The target is a NUDIX family hydrolase from Lactobacillaceae.

Target sequence: MATRTQPVELVTMVMVTDPETQRVLVEDKVNVPWKAGHSFPGGHVEVGEPCATAAIREVFEETGLRLSGVTFCGTCEWFDDDRQHRKLGLLYRASNFTGTLKASAEGQLSWLPITALTRENSAASLPEFLQVFTGTASTLVSDSWNGNLRIDD

Starting minibinder sequence: SIEKKIEEMRFMFRKMLNAMLRIFKKQKEQGTVDHEFFVKQVKDFIKYLKKLANADGSLRDVYEELKARALEFKEAIKNDDPEKMQEVIDQ

Here is the predicted structure of the unmutated complex.
Amino acid sequence: MATRTQPVELVTMVMVTDPETQRVLVEDKVNVPWKAGHSFPGGHVEVGEPCATAAIREVFEETGLRLSGVTFCGTCEWFDDDRQHRKLGLLYRASNFTGTLKASAEGQLSWLPITALTRENSAASLPEFLQVFTGTASTLVSDSWNGNLRIDD
Amino acid sequence: SIEKKIEEMRFMFRKMLNAMLRIFKKQKEQGTVDHEFFVKQVKDFIKYLKKLANADGSLRDVYEELKARALEFKEAIKNDDPEKMQEVIDQ
């Protein structure tokens, strides 16, 4: 009988909102060509690590902010061309935090209004991520690795 | 379509250079521009564009055009010249 397990690359992404200004926290990096522009903090889930824990850890490592918790918003998935690899992203939002933003060696952290984030100034699929973070969609899918995501609700 | 792929490559190019210029200007405001970091990023970006053109030969001409512009951008970084950096983007 075939097993019910499969290898998955697990990643997180978190939209942190400052409740006083309603601005969201973005990174602006240039060390990954397909991530050029504004993007949300996130990263890989480690072996044995709960996904919400990973989201909180990654935000602290990248930004210095300590989230008191996260709220799950939905998922995104990428597949390689031959469907041998799946990357599953867990999308969270947060608005309760302490700490001070740290300087990033690889880029800049900024608080921006959502309206300042456009397809032209942001990493791939940022508008689609916003649909999930703001609750108008739940699932995103791409048929290629690191490709453009579409809503798949 | 090949035309869509070319447009996406040009869009990615402008987005990447604009991101570098934004960060460059912020560092310049702070008095601490790391020119070697940006030069390295441009070199790595040219390698990435080459990889795309090698995978799809129909992108070779646009790759050569963007490479030439990226090299101008790299020289503008070395010369600490954000106005020239912007000029390359606006082409």

All structures and effects described here rest on a computer model's assessment of the interface, not on measurement.

Trial 1. What happens to binding if we go with Lys26His + Phe37Lys in the binder?

Prediction: Binding gets weaker. In the starting design, Lys26 rests against the target's Gln108, and Phe37 against its Val30 and Glu106. The variant cannot be placed reliably. Losing the aromatic cover over Val30 may hurt, though either swap could be responsible. The starting design remains the template, the best design so far, on which each trial builds.

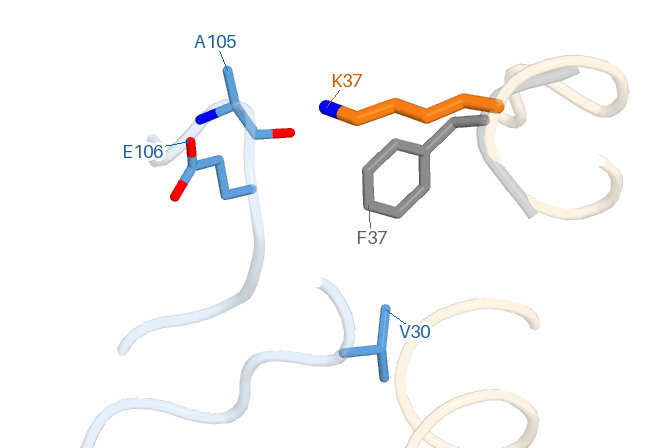
Phe37Lys is overlaid on the template's pose, with the old side chain gray, the new one orange, and target Val30, Ala105 and Glu106 blue. Here and below, any dashes link polar atoms that lie close in one sampled model; the discussion ignores those that don't recur across predictions.

Trial 2. If Lys15Arg were made, would binding to the target suffer?

Prediction: Yes, severely. Lys15, on the binder's first helix, lies against target Ala36 and hydrogen-bonds to the backbone of target Ser122. Arginine keeps the positive charge, yet no convincing complex forms. Its broad guanidinium group may not fit where lysine's compact amine does.

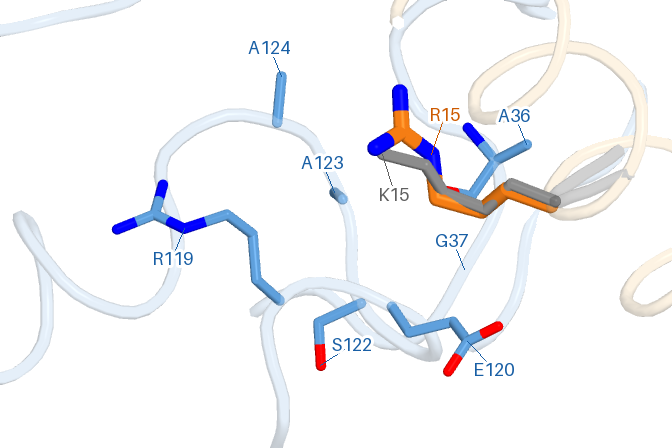
Lys15Arg is shown beside target Ala36, Gly37, Glu120 and Ser122.

Trial 3. Does Lys26Ala + Gln41His make this a weaker binder of the target?

Prediction: No, binding is about the same. Ala26 only grazes target Gln108, while His41 meets target Val30 and Asn31 as glutamine does. The binder's Ala19 picks up target Asp28, and its Ile23 trades Asp28 for target Gly107. These small changes appear to balance, and neither swap is kept.

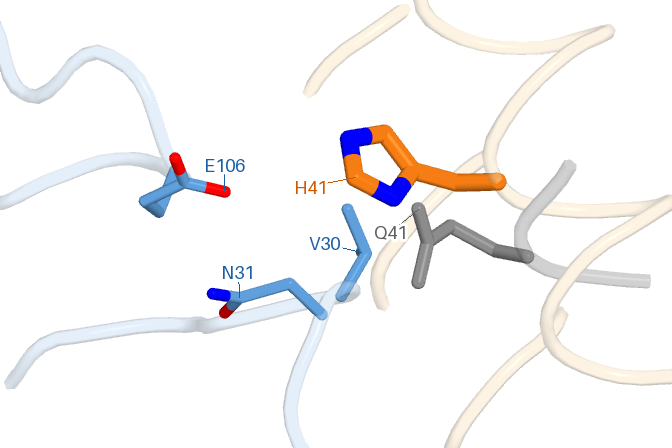
Gln41His is shown with target Val30, Asn31 and Glu106.

Trial 4. Could Phe45Asp boost the binder's affinity for the target?

Prediction: No, it likely reduces binding. Phe45, on the binder's second helix, sits against target Pro33, and the variant has no dependable placement. A short, charged aspartate is probably a poor partner for proline's nonpolar ring.

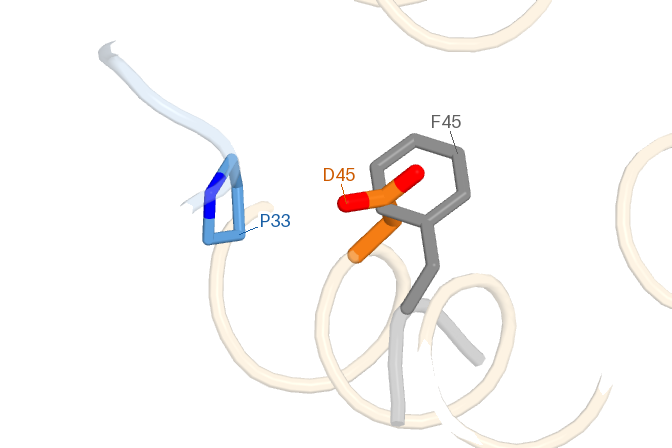
Phe45Asp is shown next to target Pro33.

Trial 5. With Met16Phe, is binding to the target tightened or loosened?

Prediction: Tightened, by the look of it. Met16, on the first helix, touches Val30, Pro33 and Ala36 in a target loop. Phenylalanine keeps Val30 and Ala36, and the binder's Met12 gains contact with target Trp34. A rigid ring may fit this nonpolar patch better than a flexible chain. This variant becomes the template.

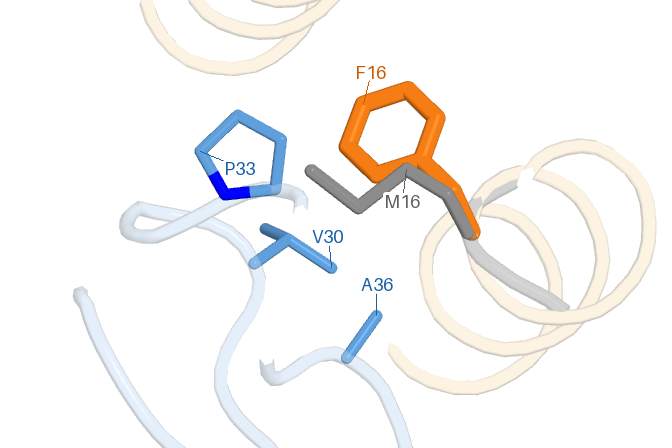
Met16Phe is shown among target Val30, Pro33 and Ala36.

Trial 6. What happens to binding if we go with Met20Ile + Gln41Glu?

Prediction: Binding gets much weaker. The binder's Met20 and Gln41 both lean on target Val30, and Gln41 also reaches target Asn31. The variant finds no clear binding position. Isoleucine's shorter, branched shape or a new charge beside a nonpolar residue could be the cause, but the trial cannot separate them.

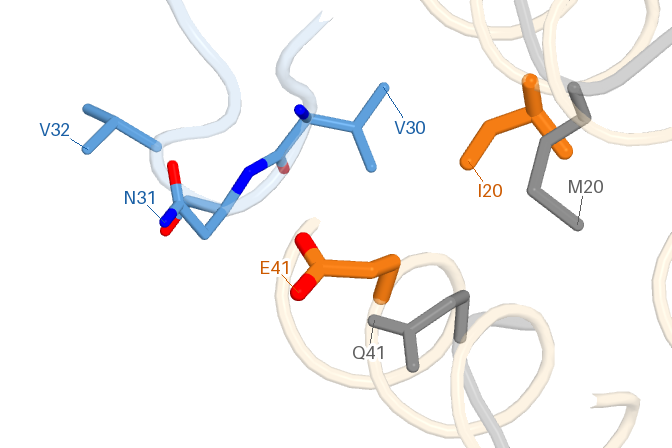
Met20Ile + Gln41Glu is shown with target Val30, Asn31 and Val32.

Trial 7. If Lys15Leu were made, would binding suffer?

Prediction: Yes, greatly. In this template, Lys15 contacts target Glu120 and still bonds to the backbone of target Ser122. Leucine's side chain has neither a charge nor a hydrogen-bond donor, which may be why the variant cannot be placed with confidence.

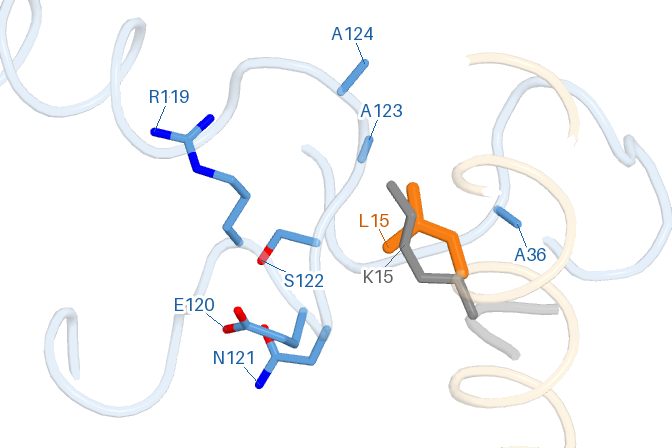
Lys15Leu is shown near target Ala36, Glu120 and Ser122.

Trial 8. Does Phe16Trp make this a weaker binder?

Prediction: No, binding is essentially unchanged. Tryptophan keeps the contacts with target Val30 and Ala36, adds Pro33, and hydrogen-bonds to the Val30 backbone. Meanwhile the binder's Lys15 loses touch with target Glu120. There seems to be room for a larger ring but no net benefit, so the template keeps Phe16.

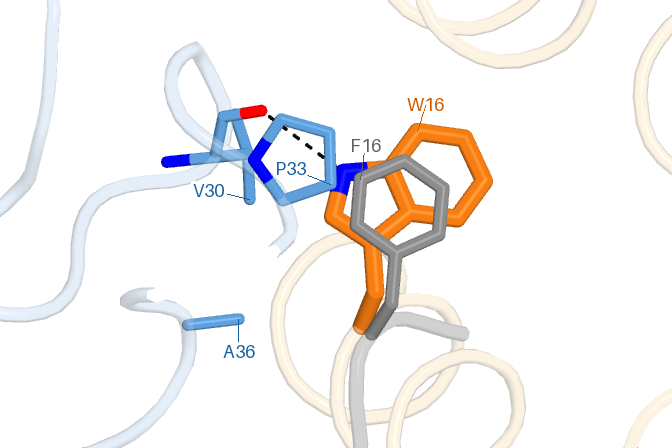
Phe16Trp is shown against target Val30, Pro33 and Ala36.

Trial 9. Could Ile23Lys + Gln41Phe boost affinity for the target?

Prediction: No, it likely reduces binding sharply. The binder's Ile23 nestles among target Asp28, Val30 and Gln108, whereas Lys23 finds no lasting partner. Position 41 leaves target Val30 and Asn31 for Pro33, and the binder sits in a different pose. Losing isoleucine's nonpolar packing is a plausible cause, although Phe41 may contribute.

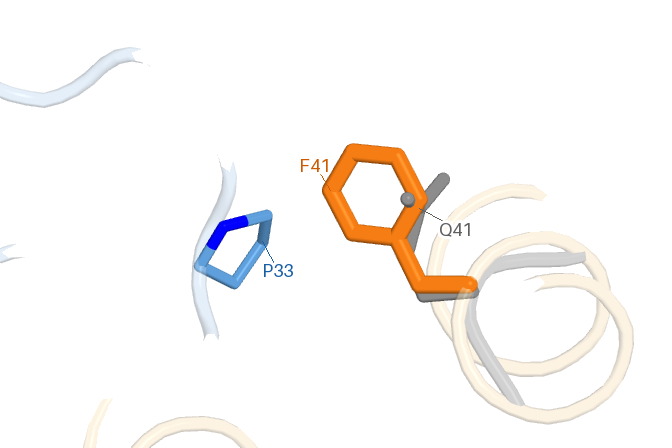
Gln41Phe is shown by target Pro33, with the template overlaid on the variant's pose.

Trial 10. With Phe16Tyr + Lys43Arg, is binding tightened or loosened?

Prediction: Loosened, it seems. Like tryptophan, Tyr16 keeps target Val30 and Ala36 and adds Pro33 and a hydrogen bond to the Val30 backbone. However, the binder's Met12 loses target Trp34, and its Gln41 loses target Asn31. Position 43 makes no consistent target contact with either side chain. Suspicion therefore falls on tyrosine's hydroxyl disturbing nearby packing, but Arg43 cannot be ruled out.

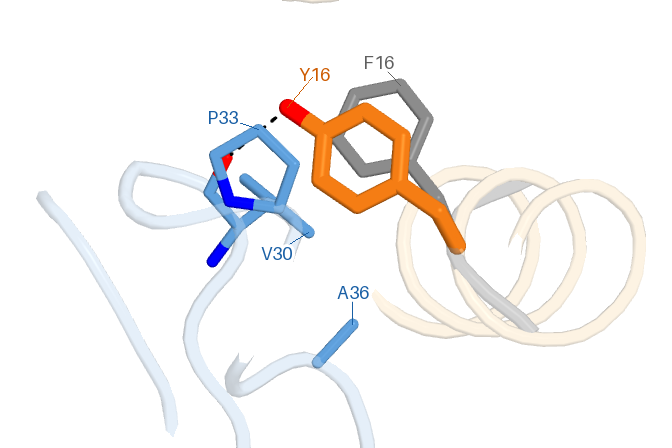
Phe16Tyr is shown with target Val30, Pro33 and Ala36.

Trial 11. What happens to binding if we go with Phe16Leu + Phe37Asn?

Prediction: It gets weaker. Position 16 exchanges target Val30 and Ala36 for Pro33, while position 37 gives up target Val30 and Glu106 and merely brushes Asn31. The binder also shifts. Taking two aromatic rings away from Val30 probably costs packing, though each swap's share is unknown.

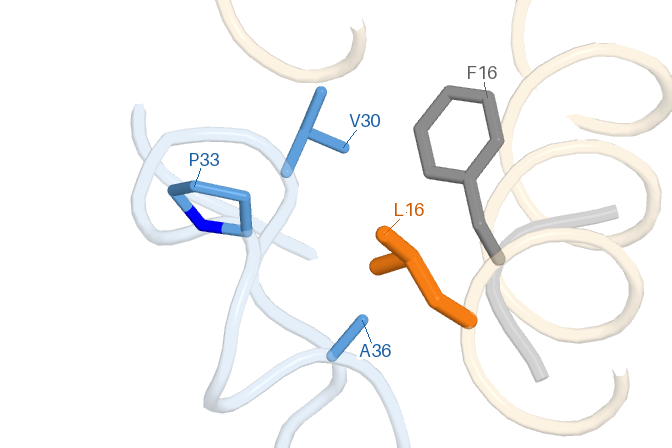
Phe16Leu is shown beside target Val30, Pro33 and Ala36.

Trial 12. If Lys15Glu were made, would binding to the target suffer?

Prediction: Yes, it would suffer badly. No reliable pose emerges. Glutamate cannot donate lysine's hydrogen bond to the backbone of target Ser122, and it may repel target Glu120. Since arginine and leucine also fare poorly, the site appears to need lysine's shape together with its charged amine.

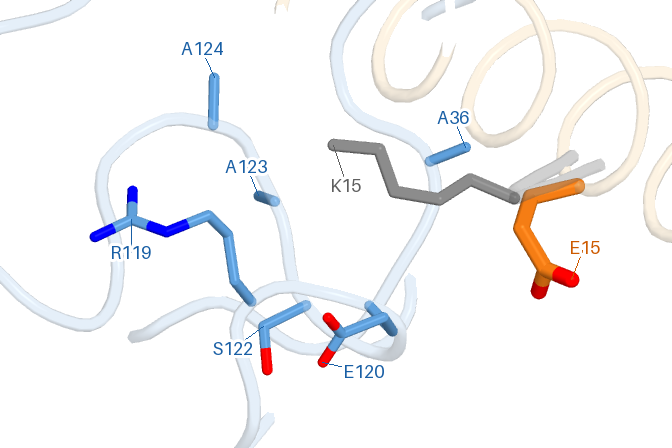
Lys15Glu is shown near target Arg119, Glu120 and Ser122.

Trial 13. Does Lys26Ala + Gln27Lys make this a weaker binder of the target?

Prediction: No, a stronger one. Gln27, on the first helix, only skims target Ala105. Lys27 settles against it and hydrogen-bonds to the backbones of target Ser104 and Gly107, while Ala26 retains target Gln108. The binder's Ile23 adds target Lys29 and Gly107, and its Gln41 loses target Asn31.

A loop's free carbonyls are good partners for lysine's amine, and the earlier pair containing Lys26Ala is neutral. That suggests Lys27 drives the gain, although it is never tested alone. Both swaps enter the template.

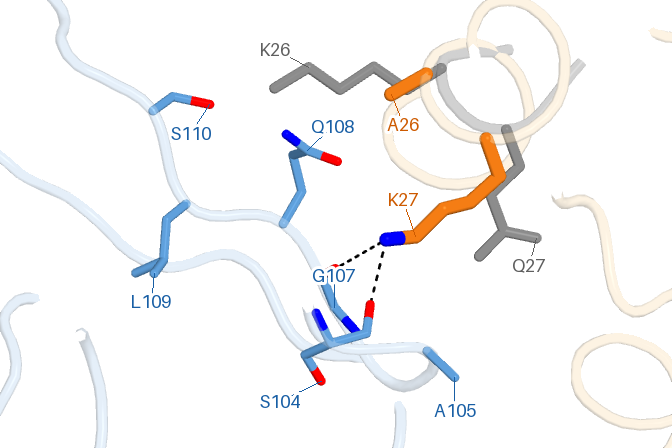
Lys26Ala + Gln27Lys is shown with target Ser104, Ala105, Gly107 and Gln108.

Trial 14. Could Phe45Leu + Lys51Glu boost the binder's affinity?

Prediction: Yes, it likely boosts binding. Leu45 touches target Pro33 much more lightly than phenylalanine does, and the binder's Tyr48 now rests on that proline. Position 51 has no stable target contact before or after. The smaller leucine may make room for Tyr48, or the charge reversal may act indirectly; the contacts do not settle it. Both swaps are carried forward.

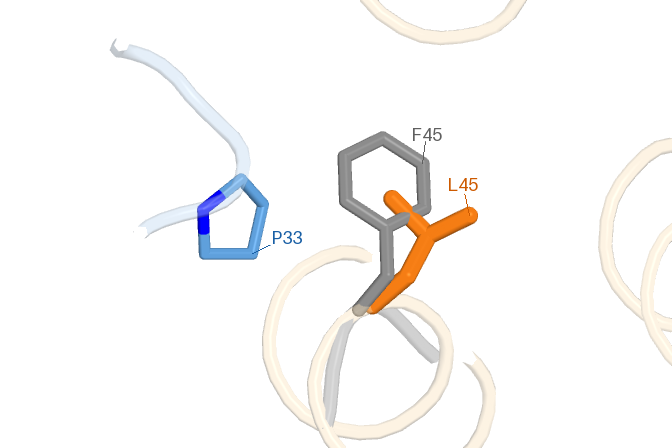
Phe45Leu is shown next to target Pro33.

Trial 15. With Lys15Tyr + Ala19Arg, is binding tightened or loosened?

Prediction: Greatly loosened, by the look of it. In the template, Lys15 fits against target Ala36, Gly37 and Ser122, keeping its backbone hydrogen bond. The binder's Ala19 lightly touches target Asp28, Val30, Ala36 and Gly37. The variant has no trustworthy pose. Losing Lys15 could be enough, judging by the single swaps there, and arginine may also crowd the space around position 19.

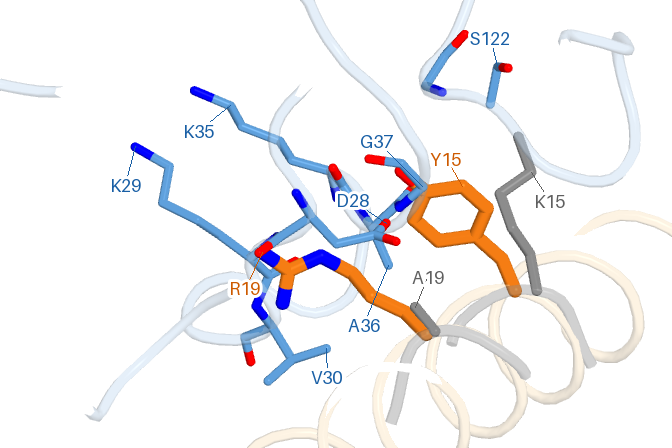
Lys15Tyr + Ala19Arg is overlaid on the template's pose, near target Asp28, Val30, Ala36, Gly37 and Ser122.

Trial 16. What happens to binding if we go with Asp80Ser?

Prediction: Nothing really; it is roughly unchanged. Position 80 lies in a binder loop, where neither aspartate nor serine keeps up any contact with the target, presumably why the swap matters so little. The template retains Asp80.

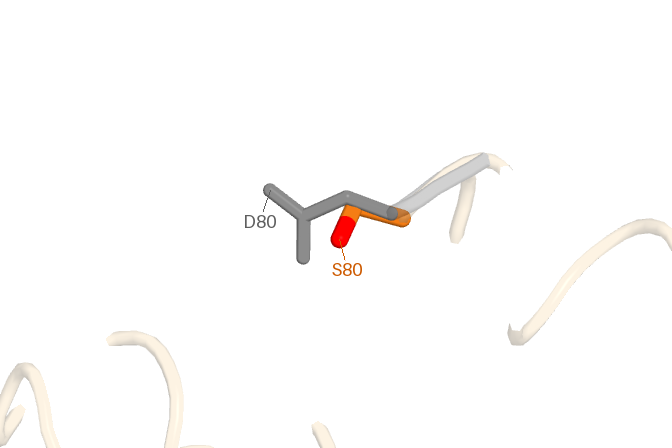
Asp80Ser is shown with no target residue near enough to draw.

Trial 17. If Phe11Ala + Leu45Ile were made, would binding suffer?

Prediction: No, it would hold about steady. Ala11 gives up phenylalanine's contact with target Glu120, while Ile45 meets target Pro33 more fully than leucine. The binder's Asp44 takes over from its Tyr48 against that proline, and its Lys15 gains a hydrogen bond to the backbone of target Arg119. However, binder Arg22 loses its bond to the backbone of target Asn121, and binder Ile23 loses target Gln108. Gains and losses seem to cancel, and the template stands.

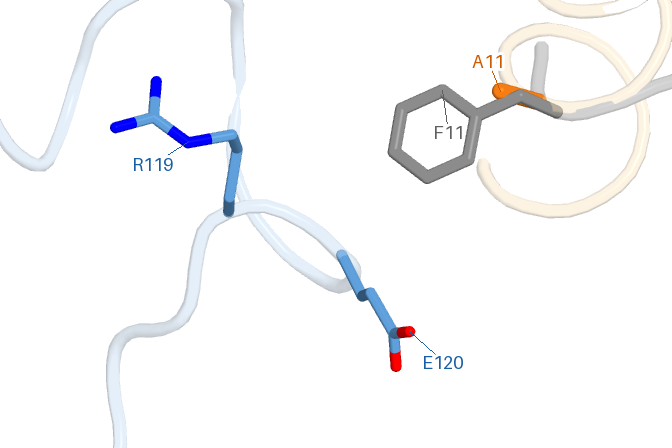
Phe11Ala is shown beside target Arg119 and Glu120.

Trial 18. Does Ala19Lys + Ile23His make this a weaker binder?

Prediction: Yes, far weaker. The binder's Ala19 just reaches the target surface, and its Ile23 spans target Asp28, Lys29, Val30, Gly107 and Gln108. With both replaced, the binder's placement becomes uncertain. A long lysine may not fit, and polar histidine may be a poor substitute for isoleucine, but their effects cannot be told apart.

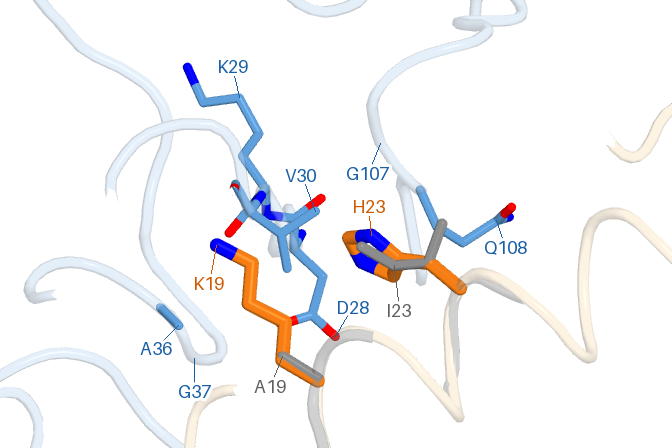
Ala19Lys + Ile23His is overlaid on the template's pose, near target Asp28, Val30, Ala36, Gly107 and Gln108.

Which design comes out best overall?

Prediction: The template from trial 14, carrying Met16Phe + Lys26Ala + Gln27Lys + Phe45Leu + Lys51Glu. It is expected to bind far better than the starting design, and its interface is modelled with confidence.

Final sequence: SIEKKIEEMRFMFRKFLNAMLRIFKAKKEQGTVDHEFFVKQVKDLIKYLKELANADGSLRDVYEELKARALEFKEAIKNDDPEKMQEVIDQ

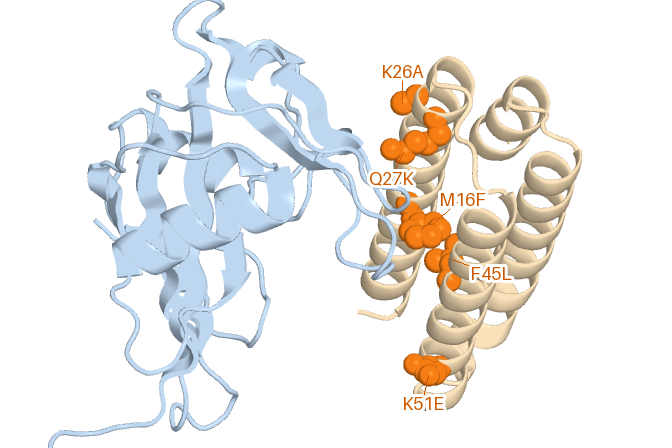
The final complex is shown with the target pale blue, the binder pale orange, and side chains that differ from the start as orange spheres.

What does this target want from a binder?

The predictions favor nonpolar cover for the target loop from Val30 to Ala36. The binder's Phe16, Met20, Ile23 and Phe37, joined by Gln41, surround target Val30, while its Met12 and Tyr48 meet target Trp34, and Tyr48 also covers Pro33. Position 16 does best with phenylalanine or tryptophan. Position 45, near target Pro33, appears to suit leucine or isoleucine, though both are tested only in pairs.

Around that patch, they favor long, positively charged side chains that reach the target's backbone. Binder Lys15 bonds to target Ser122, and every replacement tried is predicted to bind far more weakly, even arginine. Binder Lys27 bonds to target Ser104 and Gly107. Binder Arg22 bonds to target Asn121 and forms a salt bridge with target Asp28, although no trial tests it. Binder positions 11, 26 and 80 look more forgiving.

The predictions argue against replacing Lys15 or putting aspartate at position 45. Less certainly, because the evidence comes from paired swaps, they also disfavor long charged residues at 19 and polar or charged ones at 23 and 37. An extra hydrogen bond alone is no reason to keep a swap, since a contact gained at one position can come with a loss at another.